Nanobody design against a sigma-70 region 2 domain protein

The target was an RNA polymerase sigma-70 region 2 domain-containing protein from an unclassified Asticcacaulis, and the sequence used may be just one domain of it. The site combined a helix, the loop leading into it, and a second helical stretch and loop further along the chain.

Target sequence: MPAIRLETDIATAKSSGRSVDALDILIARVAAGERPALTAIYHLMAGKMLALLLDVTPDRAAAEGVITATFVAIWRRAEDFQTFPGTASDWLFSILRDEAVTALGSLDALLPAHPRLRH

Starting nanobody (VHH): DVQLVESGGGLVHPGGSLRLSCAASGRTIRDFLVGWFRQAPGKDREFVAAIIWIGGRTYYADSVQGRFTISRDNDKNSVYLQMNSLKPEDTAVYYCAALRVDDQGNDFDDMDYWGRGTQVTVSS

The two are predicted to dock like this:
Amino acid sequence: MPAIRLETDIATAKSSGRSVDALDILIARVAAGERPALTAIYHLMAGKMLALLLDVTPDRAAAEGVITATFVAIWRRAEDFQTFPGTASDWLFSILRDEAVTALGSLDALLPAHPRLRH
Amino acid sequence: DVQLVESGGGLVHPGGSLRLSCAASGRTIRDFLVGWFRQAPGKDREFVAAIIWIGGRTYYADSVQGRFTISRDNDKNSVYLQMNSLKPEDTAVYYCAALRVDDQGNDFDDMDYWGRGTQVTVSS
Repeated sequence: MPAIRLETDIATAKSSGRSVDALDILIARVAAGERPALTAIYHLMAGKMLALLLDVTPDRAAAEGVITATFVAIWRRAEDFQTFPGTASDWLFSILRDEAVTALGSLDALLPAHPRLRH
Repeated sequence: DVQLVESGGGLVHPGGSLRLSCAASGRTIRDFLVGWFRQAPGKDREFVAAIIWIGGRTYYADSVQGRFTISRDNDKNSVYLQMNSLKPEDTAVYYCAALRVDDQGNDFDDMDYWGRGTQVTVSS
């Protein structure tokens, strides 16, 4: 008999609000101390993060510094994702927001223009 | 290879509780999503709950959210499903399943491993 496709079944069951994807697994591996998983998240996300930051600051060096700080924070806080109510992407961008506020000051004027930086 | 053995099924009245266990043996299940599925007579198998072994993040079907709790025990290489506030519509054969996940993307390959199932019956 054909095997039941667990990934398809899980994706179908999760379509109402959540899915399991590579970012979920990668953050879990970071929480377990696997540094190659952090590198993988960087390859998937750093370009998007930089593009978003350059929309709100022209200072590329500052934006790149925020990216570095973001990945330090991801390493340190990965266990928090276990109980985070949103998606992996939501969690990663929440950390980016925290680090951008710290490094670049208040982003209140920029939050309405960039939904991924909200909250 | 991984072998999965379920236990803990049985007959319970509505509102009651059961705890299912899934013991994994063989190679380390660290790289797996482990979950519970159920199949009522005449229906398609449906997702109930899952846990990413590494890190411990959990997922639930809407129909069981708040009533069921999935957990794991690293030392015993086991996954548990605590089922509270059981309803007649929870009656089904419950299967433990494990899916090896790929770090490189959203690959939905075929299921790796299934248990043989355990019957849960919720009846007045």

All structures and binding outcomes here came from computational prediction, and none was measured experimentally. Residues are numbered sequentially along each chain, not by an antibody scheme.

In the starting binder, CDR1 residues R30 and D31 formed salt bridges with target E34 and R29, respectively. In CDR2, I52 rested on target I25, I54 on target R29 and A32, and Y59 on target V20, while R57 reached the target's F81–G86 segment. In CDR3, V101 lay against target I25 and D103 paired with target R29. Each mutant was compared with the parent, meaning the best design up to that point.

R30→I/I54→M/R100→K/D109→F was predicted to be severely damaging. The mutant could not be placed on the target with confidence. Isoleucine at binder position 30 could not keep the salt bridge to target E34, and methionine replaced a branched side chain lying on target R29 and A32 with a more flexible one. The two CDR3 positions had made no consistent contact. No single mutation could be blamed.

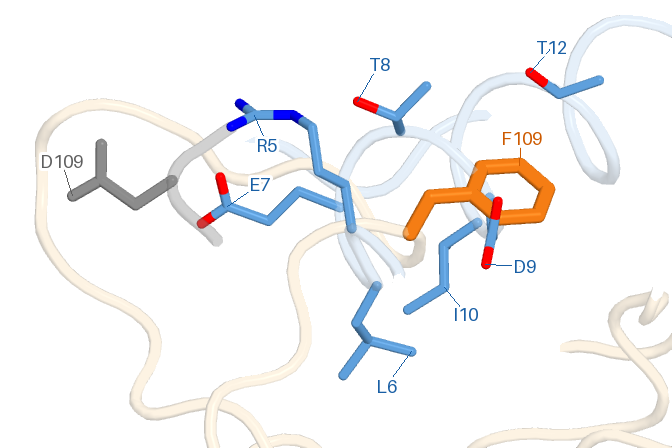
D109→F overlaid on the parent's pose near target R5–I10, with the old side chain in gray, the new one in orange and target residues in blue. Here and below, any dashes link polar atoms that lie close in one sampled model; some don't hold up in repeat predictions, and the text doesn't count them.

R30→K alone was predicted to diminish binding sharply. The CDR1 arginine had paired with target E34 while sitting close to the like-charged target R29. Lysine kept the charge, yet no reliable pose remained, suggesting that arginine's reach or its broad hydrogen-bonding tip mattered here.

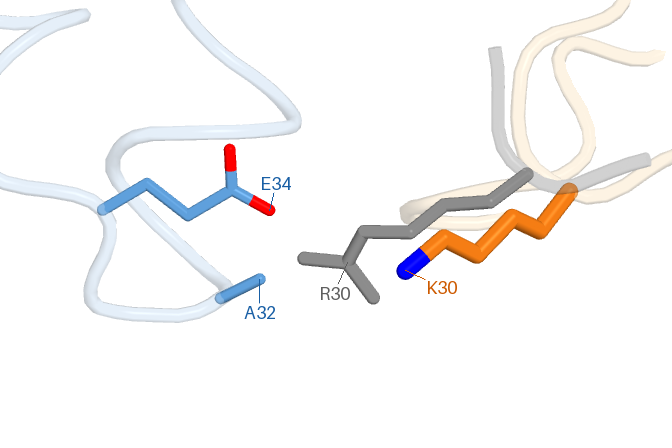
R30→K beside target A32 and E34.

For D31→G/G55→S/D107→Y/D109→P, the predicted effect was strongly negative. Glycine removed the CDR1 carboxylate that had paired with target R29, and serine added bulk where binder G55 had grazed target A28 and Q82. Neither CDR3 aspartate had held a steady contact. The lost salt bridge was a plausible reason for the uncertain pose, but it was not tested separately.

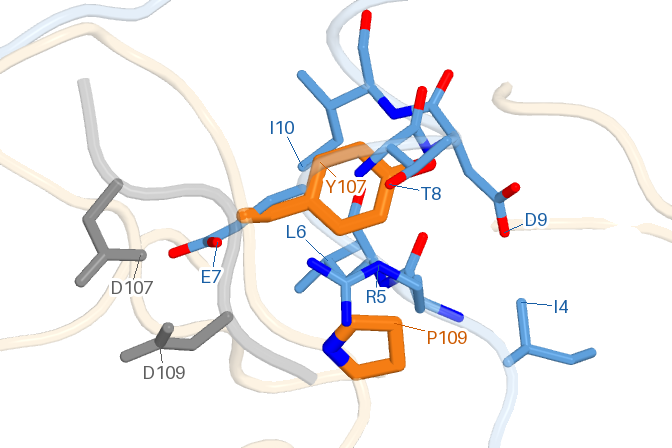
D107→Y/D109→P overlaid on the parent's pose near target I4–I10.

F108→L, in CDR3, was predicted to be highly damaging. The phenylalanine had only brushed target V20, so its contacts did little to explain why the smaller leucine left this binder without a dependable pose.

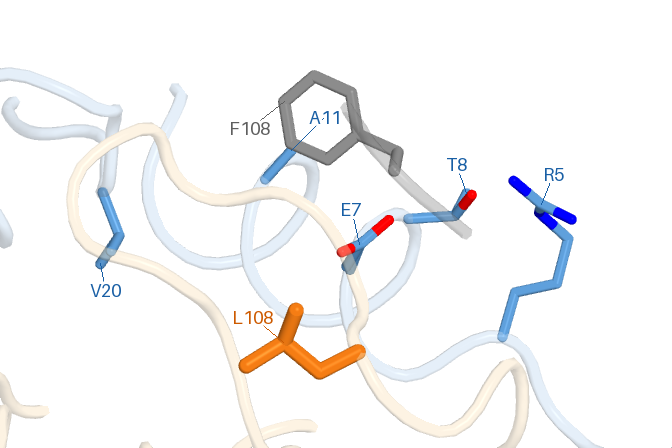
F108→L overlaid on the parent's pose, with target R5, E7, T8, A11 and V20.

R57→Y was predicted to weaken binding greatly. This CDR2 arginine had lain against target F81 and Q82 and hydrogen-bonded to the backbone of target F81, F84 and G86. A guanidinium group can donate to several carbonyls at once, which a tyrosine hydroxyl cannot, and that probably explained why no convincing complex emerged.

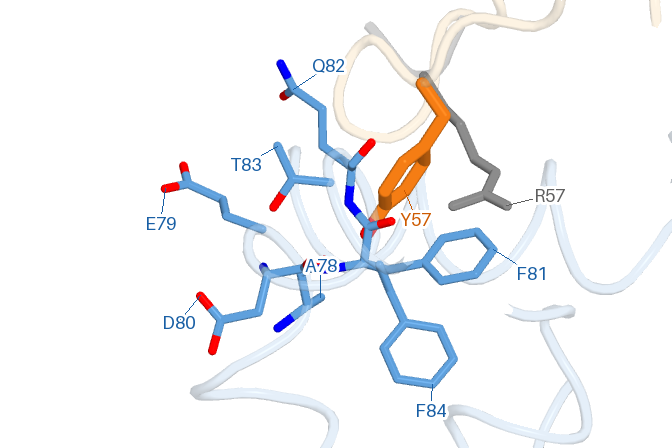
R57→Y overlaid on the parent's pose beside target A78–F84.

The predicted effect of Y59→N was strongly negative. In CDR2, the tyrosine had both covered target V20 and hydrogen-bonded to target D24. Asparagine is polar too, but it likely lacked the length and nonpolar surface to do both jobs, and the binder's placement became uncertain.

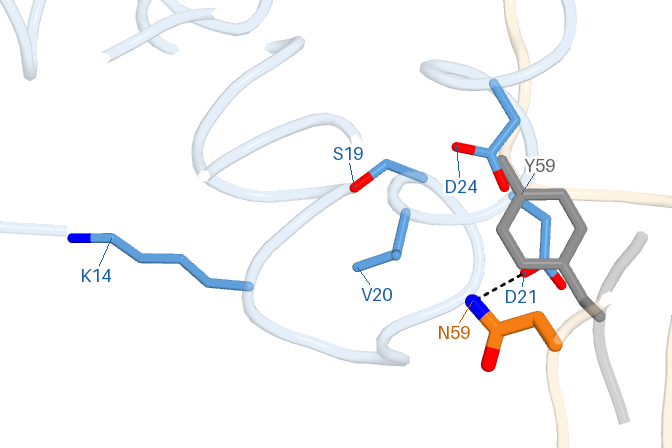
Y59→N with target S19, V20, D21 and D24.

I54→R/R57→N/L99→S/D109→H was predicted to diminish binding heavily. No trustworthy pose was found. Binder position 54 now carried a positive charge where it had touched target R29, and the short asparagine at 57 was unlikely to reproduce arginine's backbone hydrogen bonds. Either could have contributed, as could the CDR3 mutations, although those positions had lacked steady contacts.

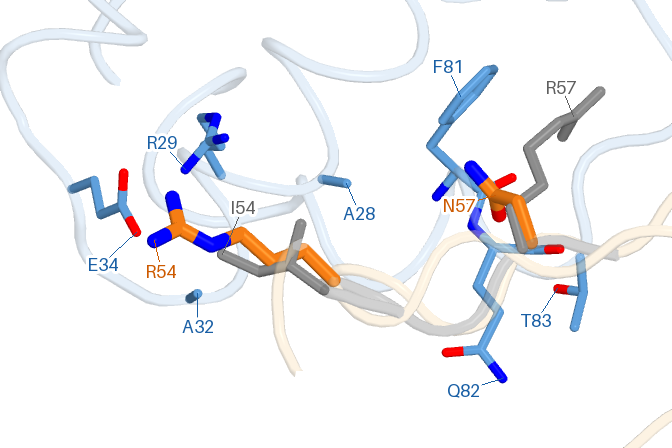
I54→R/R57→N overlaid on the parent's pose, with target A28, R29, A32 and F81–T83.

I52→L/N106→V/F108→L/D109→Y was predicted to boost binding greatly, and it became the parent. The pose shifted. Binder L52 still rested on target I25, but a previously little-engaged stretch of CDR3 now lay along the target's loop. Binder V106 and L108 made backbone-to-backbone hydrogen bonds with target V20 and R18, respectively, and packed against those same residues. Binder Y109 also leaned on target R18, whose long side chain offers nonpolar surface as well as charge. New salt bridges joined binder D107 to target R18 and binder R57 to target D24. The gain belonged to the set as a whole, and since F108→L had fared badly alone, its effect evidently depended on the accompanying mutations.

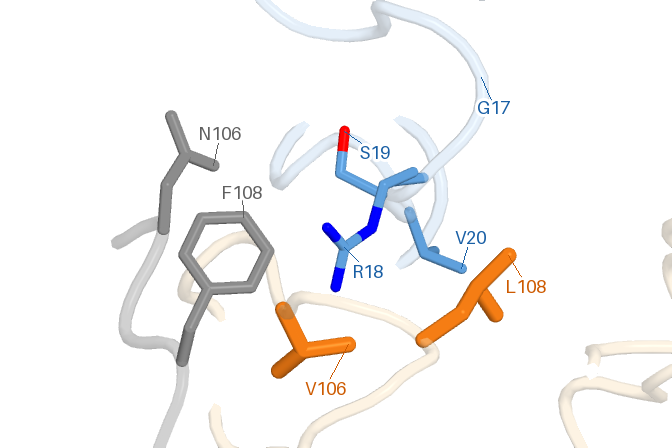
N106→V/F108→L beside target G17–V20, with the old binder overlaid on the new pose.

V106→Q was predicted to be damaging. The CDR3 backbone hydrogen bond to target V20 survived, but the packing against that residue disappeared, as did the contact between binder I54 and target A28. A compact, β-branched valine may have suited this backbone pairing better than a flexible, polar glutamine.

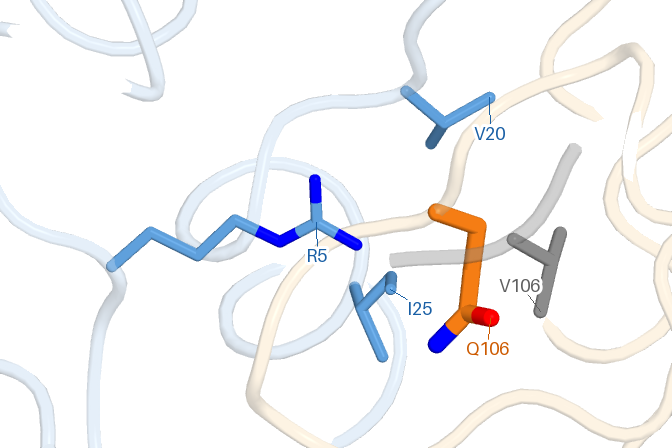
V106→Q with target R5, V20 and I25.

For G55→V, in CDR2, the predicted effect was strongly negative. Glycine had only skimmed target A28 and Q82, whereas valine packed on the first and made a hydrogen bond to the second through its own backbone. These added contacts did not explain the outcome. The branched side chain may have crowded the spot or strained the loop.

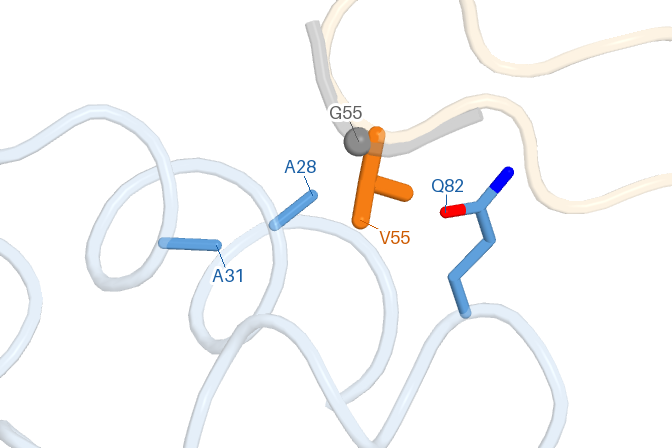
G55→V among target A28, A31 and Q82.

G105→T was predicted to be advantageous and was carried forward. This CDR3 glycine had sat loosely near target V20, D21 and A22. Threonine packed against target D21 and hydrogen-bonded to the backbone of target A22, and a small hydroxyl-bearing side chain plausibly suited the exposed backbone at the start of the helix. Binder V106 lost its packing on target V20, so that contact appeared dispensable.

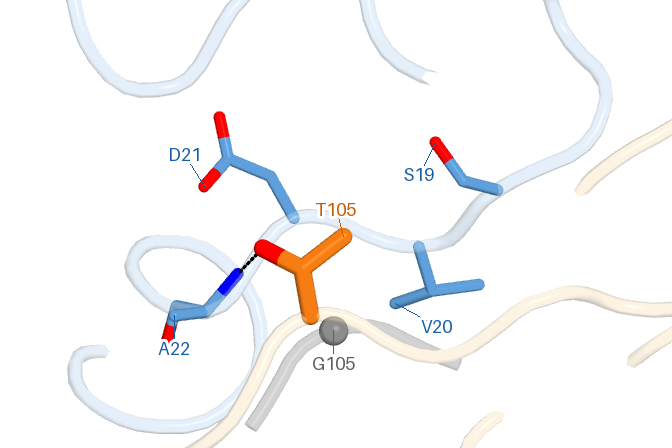
G105→T alongside target S19–A22.

V101→L was predicted to be tolerated, with essentially no change, and the parent was kept. Both side chains lay against target I25. The mutant lost the hydrogen bond from this CDR3 position's backbone to target R29, while binder D103 gained packing on that arginine, perhaps an even trade.

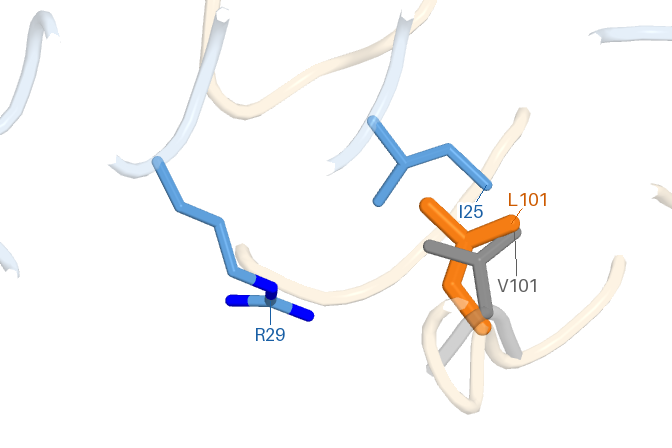
V101→L with target I25 and R29.

L99→I/V101→L/D103→F/Y109→D was predicted to diminish binding drastically. The mutant had no well-defined pose. Phenylalanine at binder position 103 gave up the salt bridge to target R29, and aspartate at 109 removed the ring that had rested on target R18. Binder L99 had made no steady contact. As V101→L was tolerated alone, the other mutations were likelier causes, but their effects could not be separated.

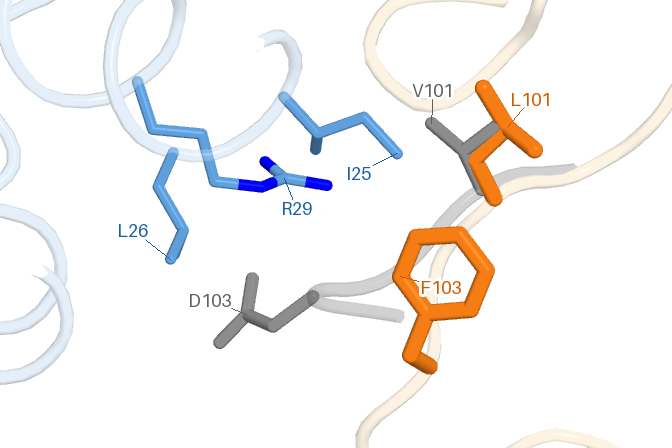
V101→L/D103→F overlaid on the parent's pose, with target I25, L26 and R29.

G55→A was predicted to boost binding, and this mutant became the parent. The methyl group turned glancing CDR2 contacts with target A28 and Q82 into packing, although binder I54 lost its contact with target A32. Together with the valine result, this suggested that the position accepted a methyl group but not much more.

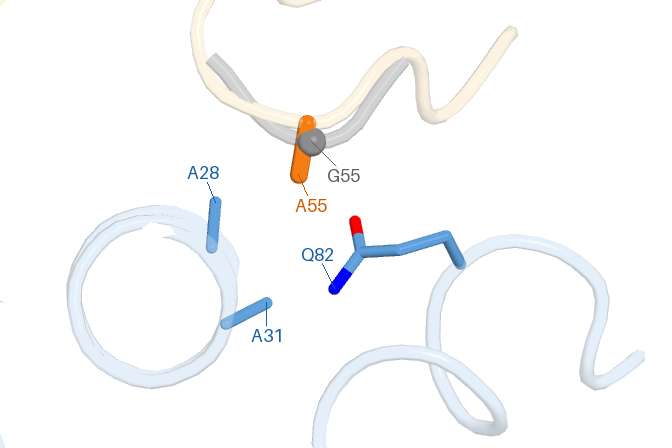
G55→A among target A28, A31 and Q82.

L52→Y was predicted to be very damaging. Leucine, like the original isoleucine, had offered target I25 an aliphatic partner in CDR2. Tyrosine's larger ring and polar tip probably did not fit against this part of the helix, and the binder could no longer be positioned reliably.

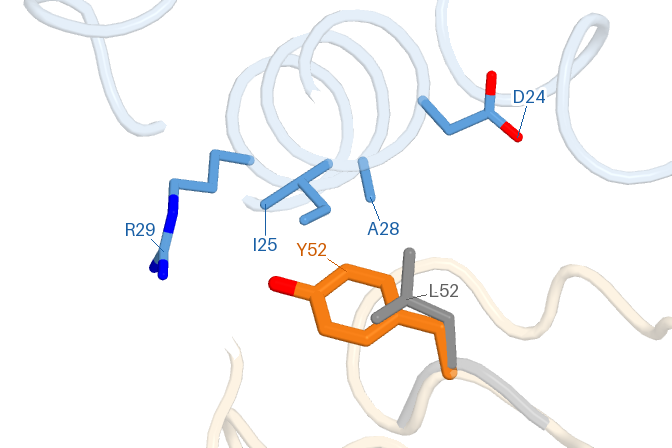
L52→Y overlaid on the parent's pose, with target D24, I25, A28 and R29.

The predicted effect of V106→P was severely negative. Valine had paired its backbone with that of target V20. Proline has no amide hydrogen and restricts the chain's shape, so it likely disrupted this CDR3 pairing, which even glutamine had preserved. No credible pose remained.

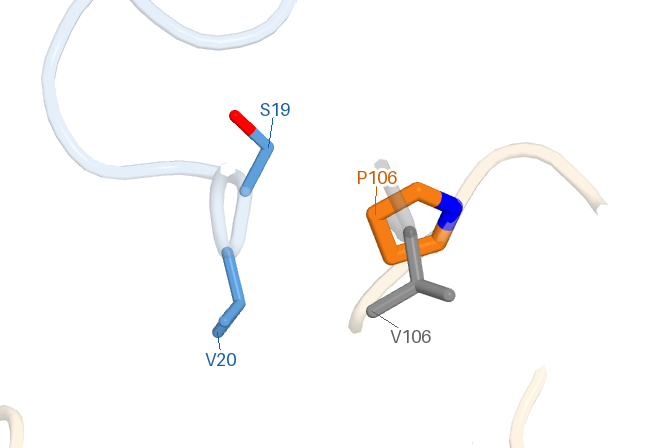
V106→P overlaid on the parent's pose beside target S19 and V20.

L108→I was predicted to leave binding about the same, so it was not adopted. Isoleucine kept the CDR3 backbone hydrogen bond with target R18 and the packing on target R18 and V20. It also touched target S19, without evident benefit.

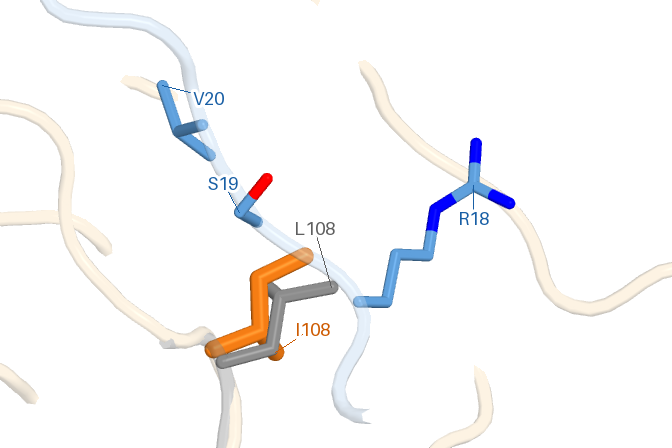
L108→I beside target R18–V20, with the old binder overlaid on the new pose.

The best design overall carried I52→L/G55→A/G105→T/N106→V/F108→L/D109→Y. It was predicted to bind far better than the starting nanobody, with a confidently modelled interface.

Final sequence: DVQLVESGGGLVHPGGSLRLSCAASGRTIRDFLVGWFRQAPGKDREFVAAILWIAGRTYYADSVQGRFTISRDNDKNSVYLQMNSLKPEDTAVYYCAALRVDDQTVDLYDMDYWGRGTQVTVSS

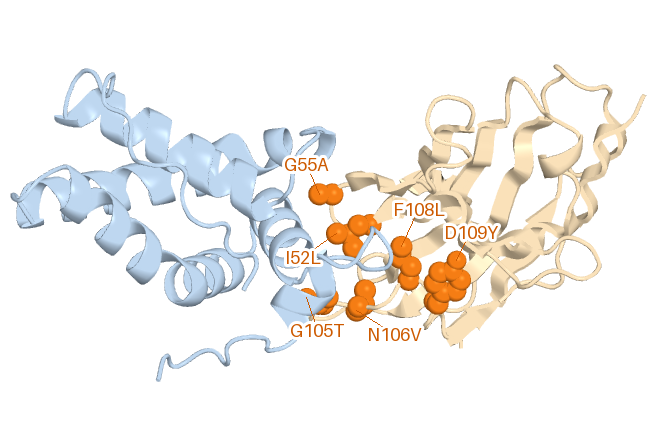
The whole final complex, with the target in pale blue, the binder in pale orange and side chains that differ from the start as orange spheres.

Along the target's R18–A22 stretch, the predictions favored a CDR3 that paired backbone to backbone, with valine at binder position 106 and leucine or isoleucine at 108. Threonine at binder position 105 reached the start of the helix, while binder D107 and Y109 offered target R18 an opposite charge and an aromatic ring, though neither was tested alone. On the helix, the predictions favored aliphatic side chains: leucine at binder position 52 and valine or leucine at 101 against target I25, and alanine at 55 against target A28 and Q82. Polar anchors completed the interface, with binder R57 on target D24 and the F81–G86 backbone, binder Y59 on target V20 and D24, binder R30 on target E34, and binder D31 and D103 on target R29.

In the binder, the predictions argued against replacing R30, R57 or Y59, even with lysine in the case of R30, and against tyrosine at 52, valine at 55, and glutamine or proline at 106. Removing either aspartate that faced target R29 also looked risky, although that evidence came only from combined mutations.